# Fitting a helical minibinder to a Salipaludibacillus histidine phosphatase

The starting design is a 92-residue minibinder that lays three helices against a histidine phosphatase family protein from Salipaludibacillus. Every structure and outcome here comes from computer prediction, with nothing measured at the bench.

Target sequence: MRIALIRHGESHHRDDSPVTKAQLSWWIKIYNQSGVRETEIFPTDTIKAMTMSSFIVTSDLKRAIDSAALLKPDSNRRSDSLFREAELPVPYFIPSWLKMRPALWLVLLRCLWLVGVTKGCESLREAETRAEKAAAKLISYAEKEGSVVLVGHGVFNRLIAKQLRKKGWRGNKKTKTTHWSCTMYDNELNGDSVGP

Starting binder: DFEERIQAALELLSSDDFFDFYADLMESDGSPVARLARRFRRRLRDDDEDEFLDLAFDLFEDIDDDEDRQEFVAFFLTLLFLKERLRDEDDQ

Backbone model:
Amino acid sequence: MRIALIRHGESHHRDDSPVTKAQLSWWIKIYNQSGVRETEIFPTDTIKAMTMSSFIVTSDLKRAIDSAALLKPDSNRRSDSLFREAELPVPYFIPSWLKMRPALWLVLLRCLWLVGVTKGCESLREAETRAEKAAAKLISYAEKEGSVVLVGHGVFNRLIAKQLRKKGWRGNKKTKTTHWSCTMYDNELNGDSVGP
Amino acid sequence: DFEERIQAALELLSSDDFFDFYADLMESDGSPVARLARRFRRRLRDDDEDEFLDLAFDLFEDIDDDEDRQEFVAFFLTLLFLKERLRDEDDQ
């Protein structure tokens, strides 16, 4: 049985001009409504996973849906909010005058989120609980279909991967970080694998 | 308290006083913070934001104690702003 975790492609929304935290909230709304840059070139492992998979699921965010459509245009795919990216906080104590590039904001806010600055959004602990549910659902799909691919998000896929490994699935300790990258997990039940 | 420390760090790290703070930090021999900054100096220049976030997750996962994790994040914000200042200099 195999589970592949794919990170969506690069967003069309790439404006990197410095913004305040209030402007960042608007930037994130546009990001969530944006598709991904079209490409015909994908990592070899990602193409292999999409070609070999019996079942494809995505996050319900547009960038994930559009990425899956680019990877396999005429496939039946199922979208589910269970696989959404972990939320980001906008803490009250961050100065309202501070301007930073959106890419820098996303790292800063994720770091604060990691250590419990989560008022008004899903916490790390809550995201880990959702990731356990997501992992269980992917396992159920893999048991039924033989394989499943998730086109999802960088942070949440990392949390899913940790849960899969806790459940005895074999694969890389952490997911790859690049857009379009694929990280594979397998469960060898009776030697029907032909090797690594 | 943690929130006040982060707010003060953001104000310092975005100010003209940043380089004096950074110099003092680097002269603090034996500090875990200084050792990590020296260890990752090349990555500070070369990593994109996704790679740098992955580094944060890796370092965070190696720390078991919640107070140590908070101290790490305060340090990591210093690295993040140093990274941005180095990026700006390279654009000159």

The binder's helix 1 follows a target loop running from Y92 to L98. Helix 5 covers a hydrophobic stretch of the target from L104 to V115. Helix 4 borders that stretch and points acidic side chains at the target's R7, R101, R158 and K174.

Each variant is built on the baseline, the best design so far, and compared with it. Edits always name binder residues.

## Helix 4 and the target's basic residues

What does L53V/D54L/F57Y/F81A do to the starting design?

Result: The calculation strongly disfavors it. The binder's D54 pairs with the target's R158 and K174, and leucine gives up those salt bridges for nonpolar contact. Tyrosine at 57 leaves the target's R110 and V155, while alanine at 81 no longer reaches its M100 and L108. Lost charge pairing and lost packing could both contribute.

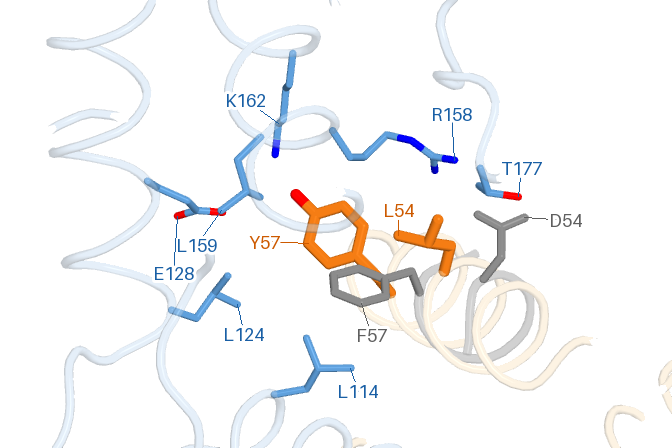
F57Y and D54L near the target's L114, R158 and T177, with old side chains gray, new ones orange and target residues blue. Dashes in these pictures mark polar contacts in a single prediction; the description keeps to bonds found in a majority of the models.

How does E49V/F60Y/E61A/F81E fare?

Result: It is heavily disfavored. No reliable bound arrangement emerges, so only the old contacts offer clues. The edits remove the acids that pair with the target's R101 and R158, and put a charge where the binder's F81 meets hydrophobic surface.

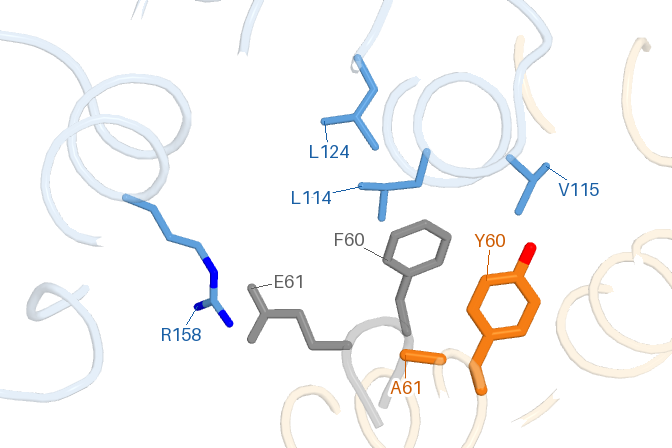
F60Y and E61A, overlaid on the earlier design's pose, with the target's L114, V115, L124 and R158.

What about D54I/E84L?

Result: This pair is also strongly disfavored, and its placement on the target is uncertain. In the baseline, these acids bridge to the target's R158 and K174 (from 54) and R101 (from 84). Hydrocarbon side chains cannot balance those charges, a plausible reason for the loss.

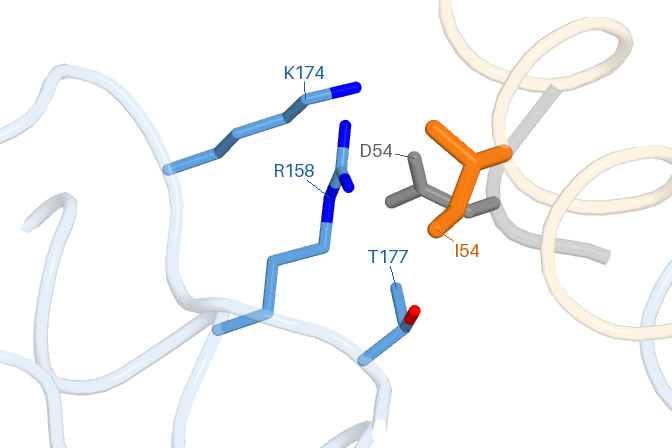
D54I, overlaid on the earlier design's pose, beside the target's R158, K174 and T177.

Does Q7A/E61D make a difference?

Result: The calculation is essentially indifferent, and the baseline stays. The binder's position 7 only grazes the target's F93 with either side chain. The shorter acid at 61 keeps its bridge to the target's R158 and adds one to K162, without a net gain for the pair.

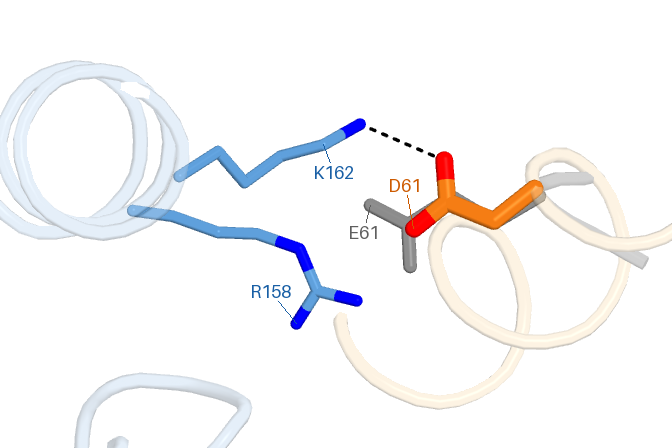
E61D with the target's R158 and K162.

## The hydrophobic face and its borders

What happens with Q7A/F52M/F76S/L80A?

Result: The variant is sharply disfavored. Serine at 76 loses the target's C111, and alanine at 80 merely brushes L104, where leucine covered L104, V107 and L108. Positions 7 and 52 make firmer contact, but that apparently cannot offset the thinner packing along helix 5.

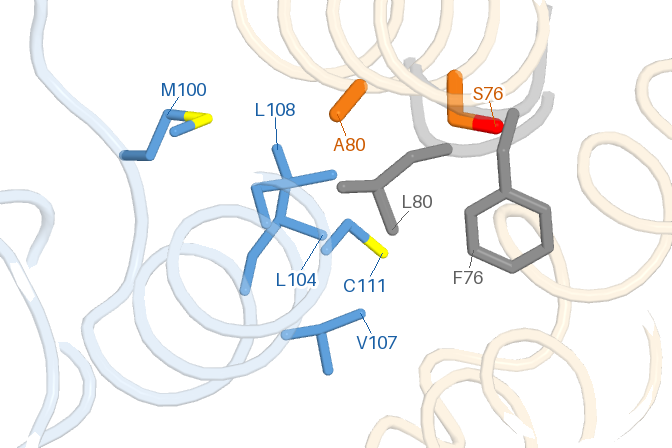
L80A and F76S facing the target's L104, V107, L108 and C111.

How does the calculation treat E51F/R69A?

Result: It disfavors them by a wide margin. Both original residues scarcely meet the target. Phenylalanine at 51 finds no stable partner, while alanine at 69 settles against the target's V115. The binder's E61 loses its bridge to the target's R158, but packing grows elsewhere, so the contacts explain the drop poorly.

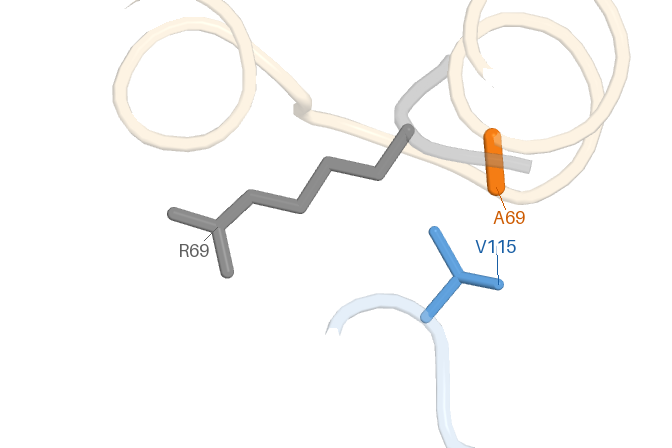
R69A next to the target's V115.

Where does L10I/D50M/F52M/L80F land?

Result: Far below the baseline, strongly disfavored. Methionine at 50 forfeits the salt bridge to the target's R7, and phenylalanine at 80 loses L104. Isoleucine at 10 shifts along the target loop from I94 toward P95 and W97, while 52 drifts out of contact. No single cause can be separated out.

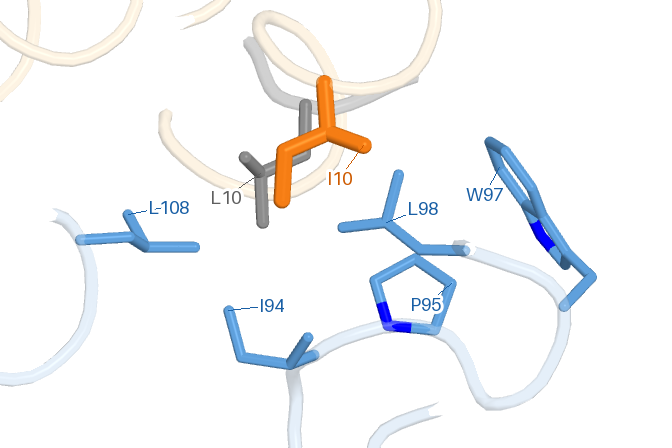
L10I against the target's I94, P95, W97 and L98.

What comes of E49L/F72A?

Result: The pair is disfavored by the calculation. Leucine at 49 still rests on the target's A103 and V107 but cannot bridge to R101. Position 72 has no lasting target contact either way, though removing its ring could affect the binder's own packing. Either edit might be responsible.

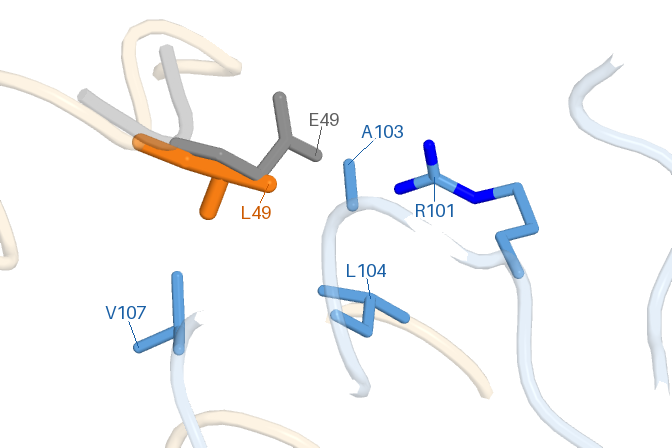
E49L among the target's R101, A103, L104 and V107.

And E11V/L53W/Q70M/L80F?

Result: This set is heavily disfavored. Tryptophan at 53 adds contact with the target's C111 and methionine at 70 reaches V115, while position 11 stays on W97. However, phenylalanine at 80 loses the target's L108, the binder's E49 lifts off A103 and V107, and its D54 loses the bridge to K174. The bulkier side chains may be displacing their neighbors.

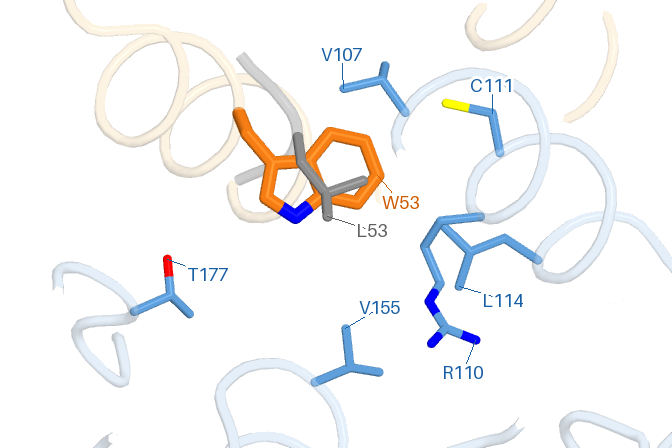
L53W beside the target's V107, R110 and C111.

What is the effect of L10E/E49Q/V73K/R87E?

Result: The calculation strongly disfavors it and gives no dependable pose. The binder's L10 normally sits on the target's I94 and L98, and its V73 on V115, so charges there are probably costly to bury. Position 49 also loses its acid. Any benefit from reversing the charge at 87, near the target's R101, stays hidden.

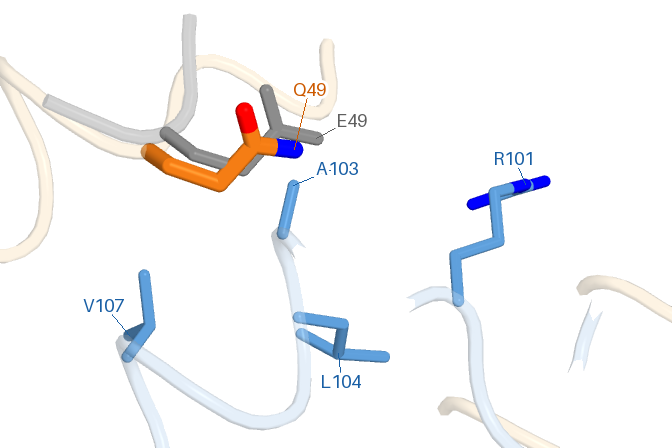
E49Q, overlaid on the earlier design's pose, near the target's R101, A103 and V107.

## Around the target's M100, L104 and R158

How does L13F/E61D compare?

Result: It is favored by the calculation and becomes the baseline, so both edits carry forward. Leucine at 13 made no consistent contact, whereas phenylalanine reaches the target's M100 and L104, and the binder's F81 comes off M100. Aspartate at 61 again bridges to the target's R158 and K162. Since E61D brought no gain alongside Q7A, the new ring is the likelier contributor, though it is never tested alone.

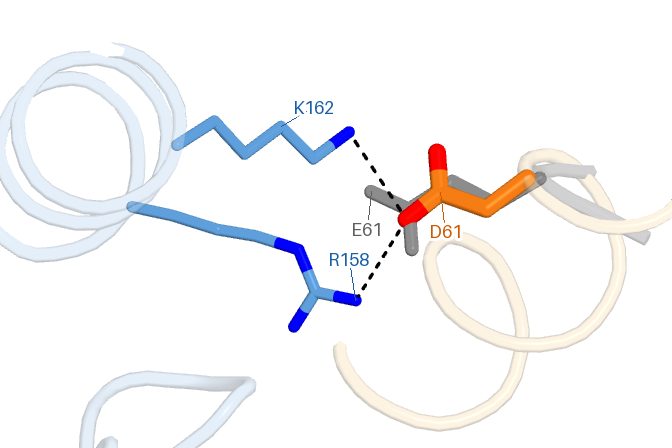
E61D alongside the target's R158 and K162.

What does F60N/L77Y/L80F/E84Q do to this baseline?

Result: It is strongly disfavored, with no trustworthy model of the complex. Asparagine at 60 is a poor chemical match for the target's L114, V115 and L124. The rings at 77 and 80 may crowd the target's L108, and glutamine at 84 lacks the charge to pair with R101.

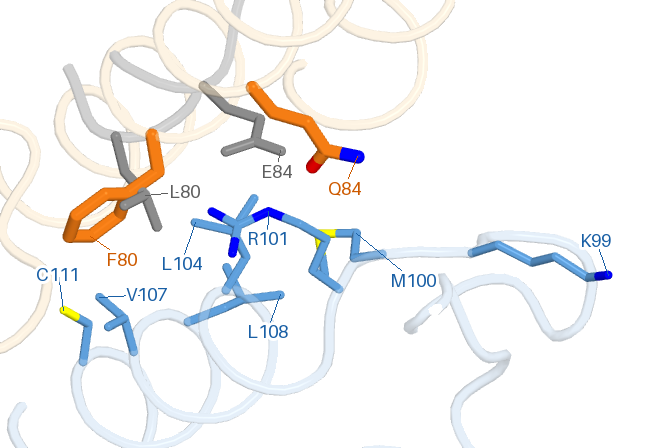
L80F and E84Q, overlaid on the earlier design's pose, with the target's R101, L104, V107 and L108.

What about L77M/E84L?

Result: The calculation disfavors these by a large margin. Methionine at 77 keeps the target's L108 but loses C111, and leucine at 84 keeps L104 but loses the R101 bridge. Helix 1 sheds contacts too, including the binder's F13 with the target's M100, suggesting that the disturbance spreads.

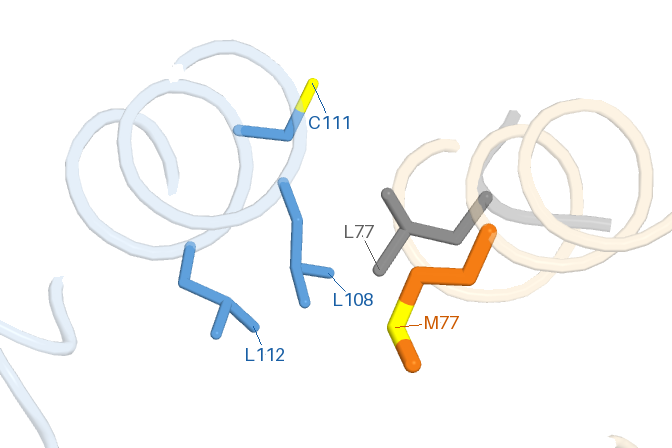
L77M near the target's L108, C111 and L112.

How does F13M/D50E/D54L/L80M turn out?

Result: It is sharply disfavored. Glutamate at 50 preserves the bridge to the target's R7, but leucine at 54 again abandons the bridges to R158 and K174. The methionines at 13 and 80 lose the target's L104 and L108, respectively. Every variant lacking D54 fares badly, which suggests a need for that acid, although other edits always accompany its removal.

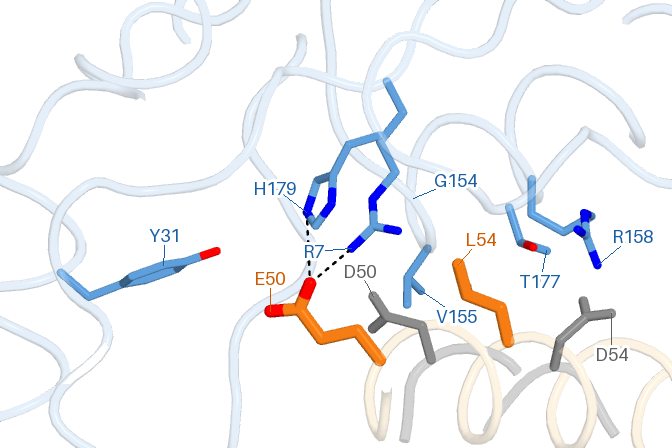
D54L and D50E with the target's R7, V155, R158 and T177.

What happens with E49L/D50E/F57M/D88Q?

Result: The calculation favors this variant, and all four edits enter the baseline. Methionine at 57 gives up the target's R110 but keeps L114, V155 and R158, and gains a backbone hydrogen bond with R158. Its flexible chain may suit that site. Glutamate at 50 holds the target's R7, leucine at 49 touches only A103, and position 88 stays off the interface. The credit belongs to the group, but the acid at 49 is evidently dispensable here.

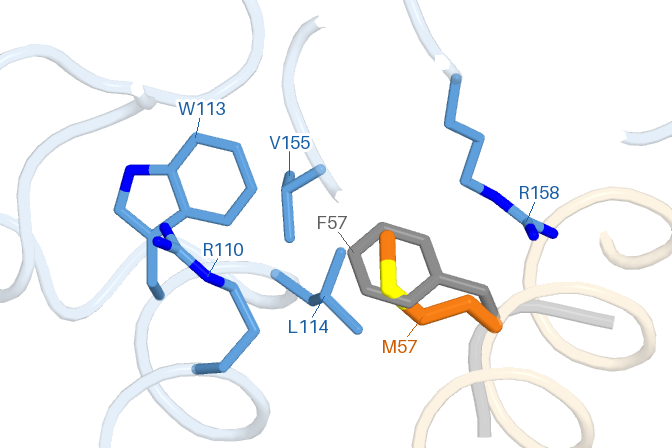
F57M among the target's R110, L114, V155 and R158.

## The patch around the target's L114 and V115

Does Q7A/S31A/R42G/F60L shift the balance?

Result: It is neither favored nor disfavored, so the baseline is retained. Positions 7, 31 and 42 have little or no target contact. Leucine at 60 keeps the target's L114 while losing V115 and L124, and the binder's R69 gains a hydrogen bond to the L114 backbone, which may compensate.

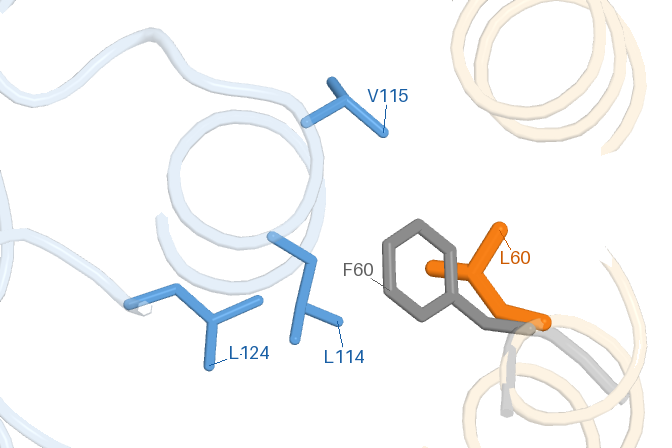
F60L facing the target's L114, V115 and L124.

What does E11V/Q70R change?

Result: The calculation shows no real preference, and neither edit is kept. Valine at 11 just skims the target's P95 and W97. Arginine at 70 leans on the target's V115 as glutamine did, consistent with an edge position that accepts different long side chains.

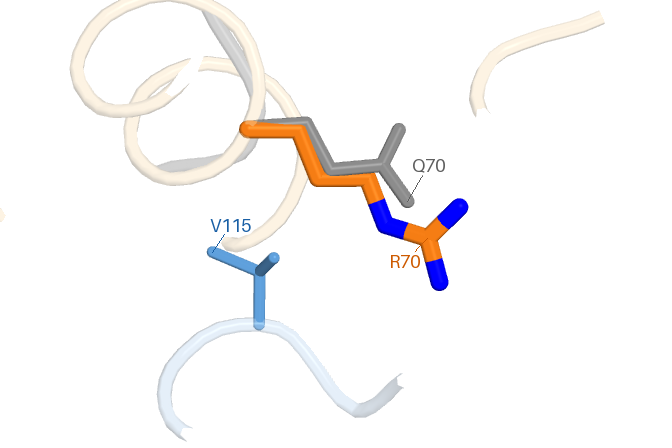
Q70R beside the target's V115.

How does S14A/F18L/L55I/F60Y fare?

Result: It is disfavored by the calculation. Tyrosine at 60 keeps phenylalanine's partners and adds a hydrogen bond to the target's L114 backbone, while alanine at 14 stays on W97. Positions 18 and 55 contribute little contact before or after. The binder's F13 slips off the target's L104, a possible cost, but the contacts give no firm explanation.

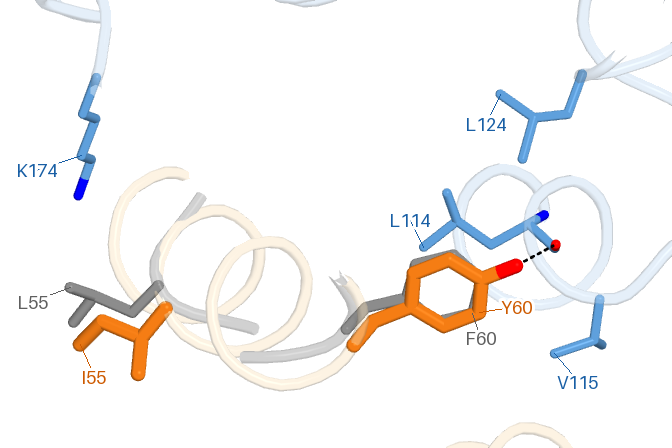
F60Y and L55I with the target's L114, V115, L124 and K174.

## The whole interface

The best design carries L13F/E49L/D50E/F57M/E61D/D88Q. The calculation strongly favors it over the start and predicts its interface with confidence.

Final binder: DFEERIQAALELFSSDDFFDFYADLMESDGSPVARLARRFRRRLRDDDLEEFLDLAMDLFDDIDDDEDRQEFVAFFLTLLFLKERLRQEDDQ

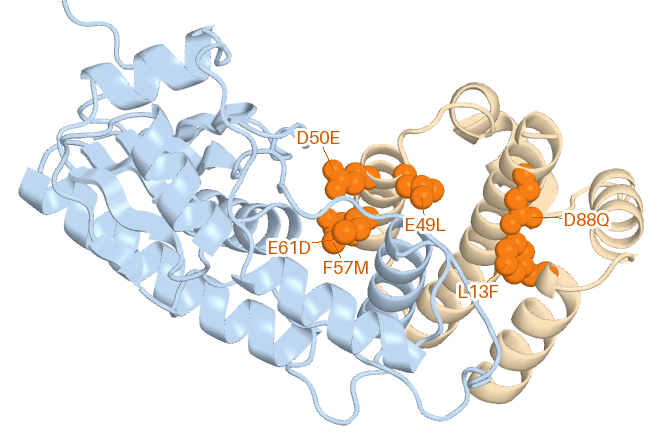
The final complex, with the target pale blue, the binder pale orange and side chains that differ from the start as orange spheres.

The predictions favor a close-fitting hydrophobic center. The binder's L53, V73, F76, L77 and L80 cover the target's stretch from L104 to V115, with phenylalanine at 13 reaching M100 and L104. Its F2, I6 and L10 add nonpolar contact along helix 1. Methionine suits binder position 57 in the best combination, and position 60 accepts phenylalanine or leucine.

Around that center, the predictions favor acids facing the target's basic residues: binder position 50 toward R7, positions 54, 58 and 61 toward R158, K174 and K162, and position 84 toward R101. Binder positions 7, 11 and 70 appear more permissive.

The modelled outcomes argue against removing the acids at 54 and 84, burying charges on the hydrophobic face, or replacing the leucines at 53, 77 and 80, whether with smaller or larger side chains. Because these edits all come in combinations, the overall pattern is better supported than any single substitution.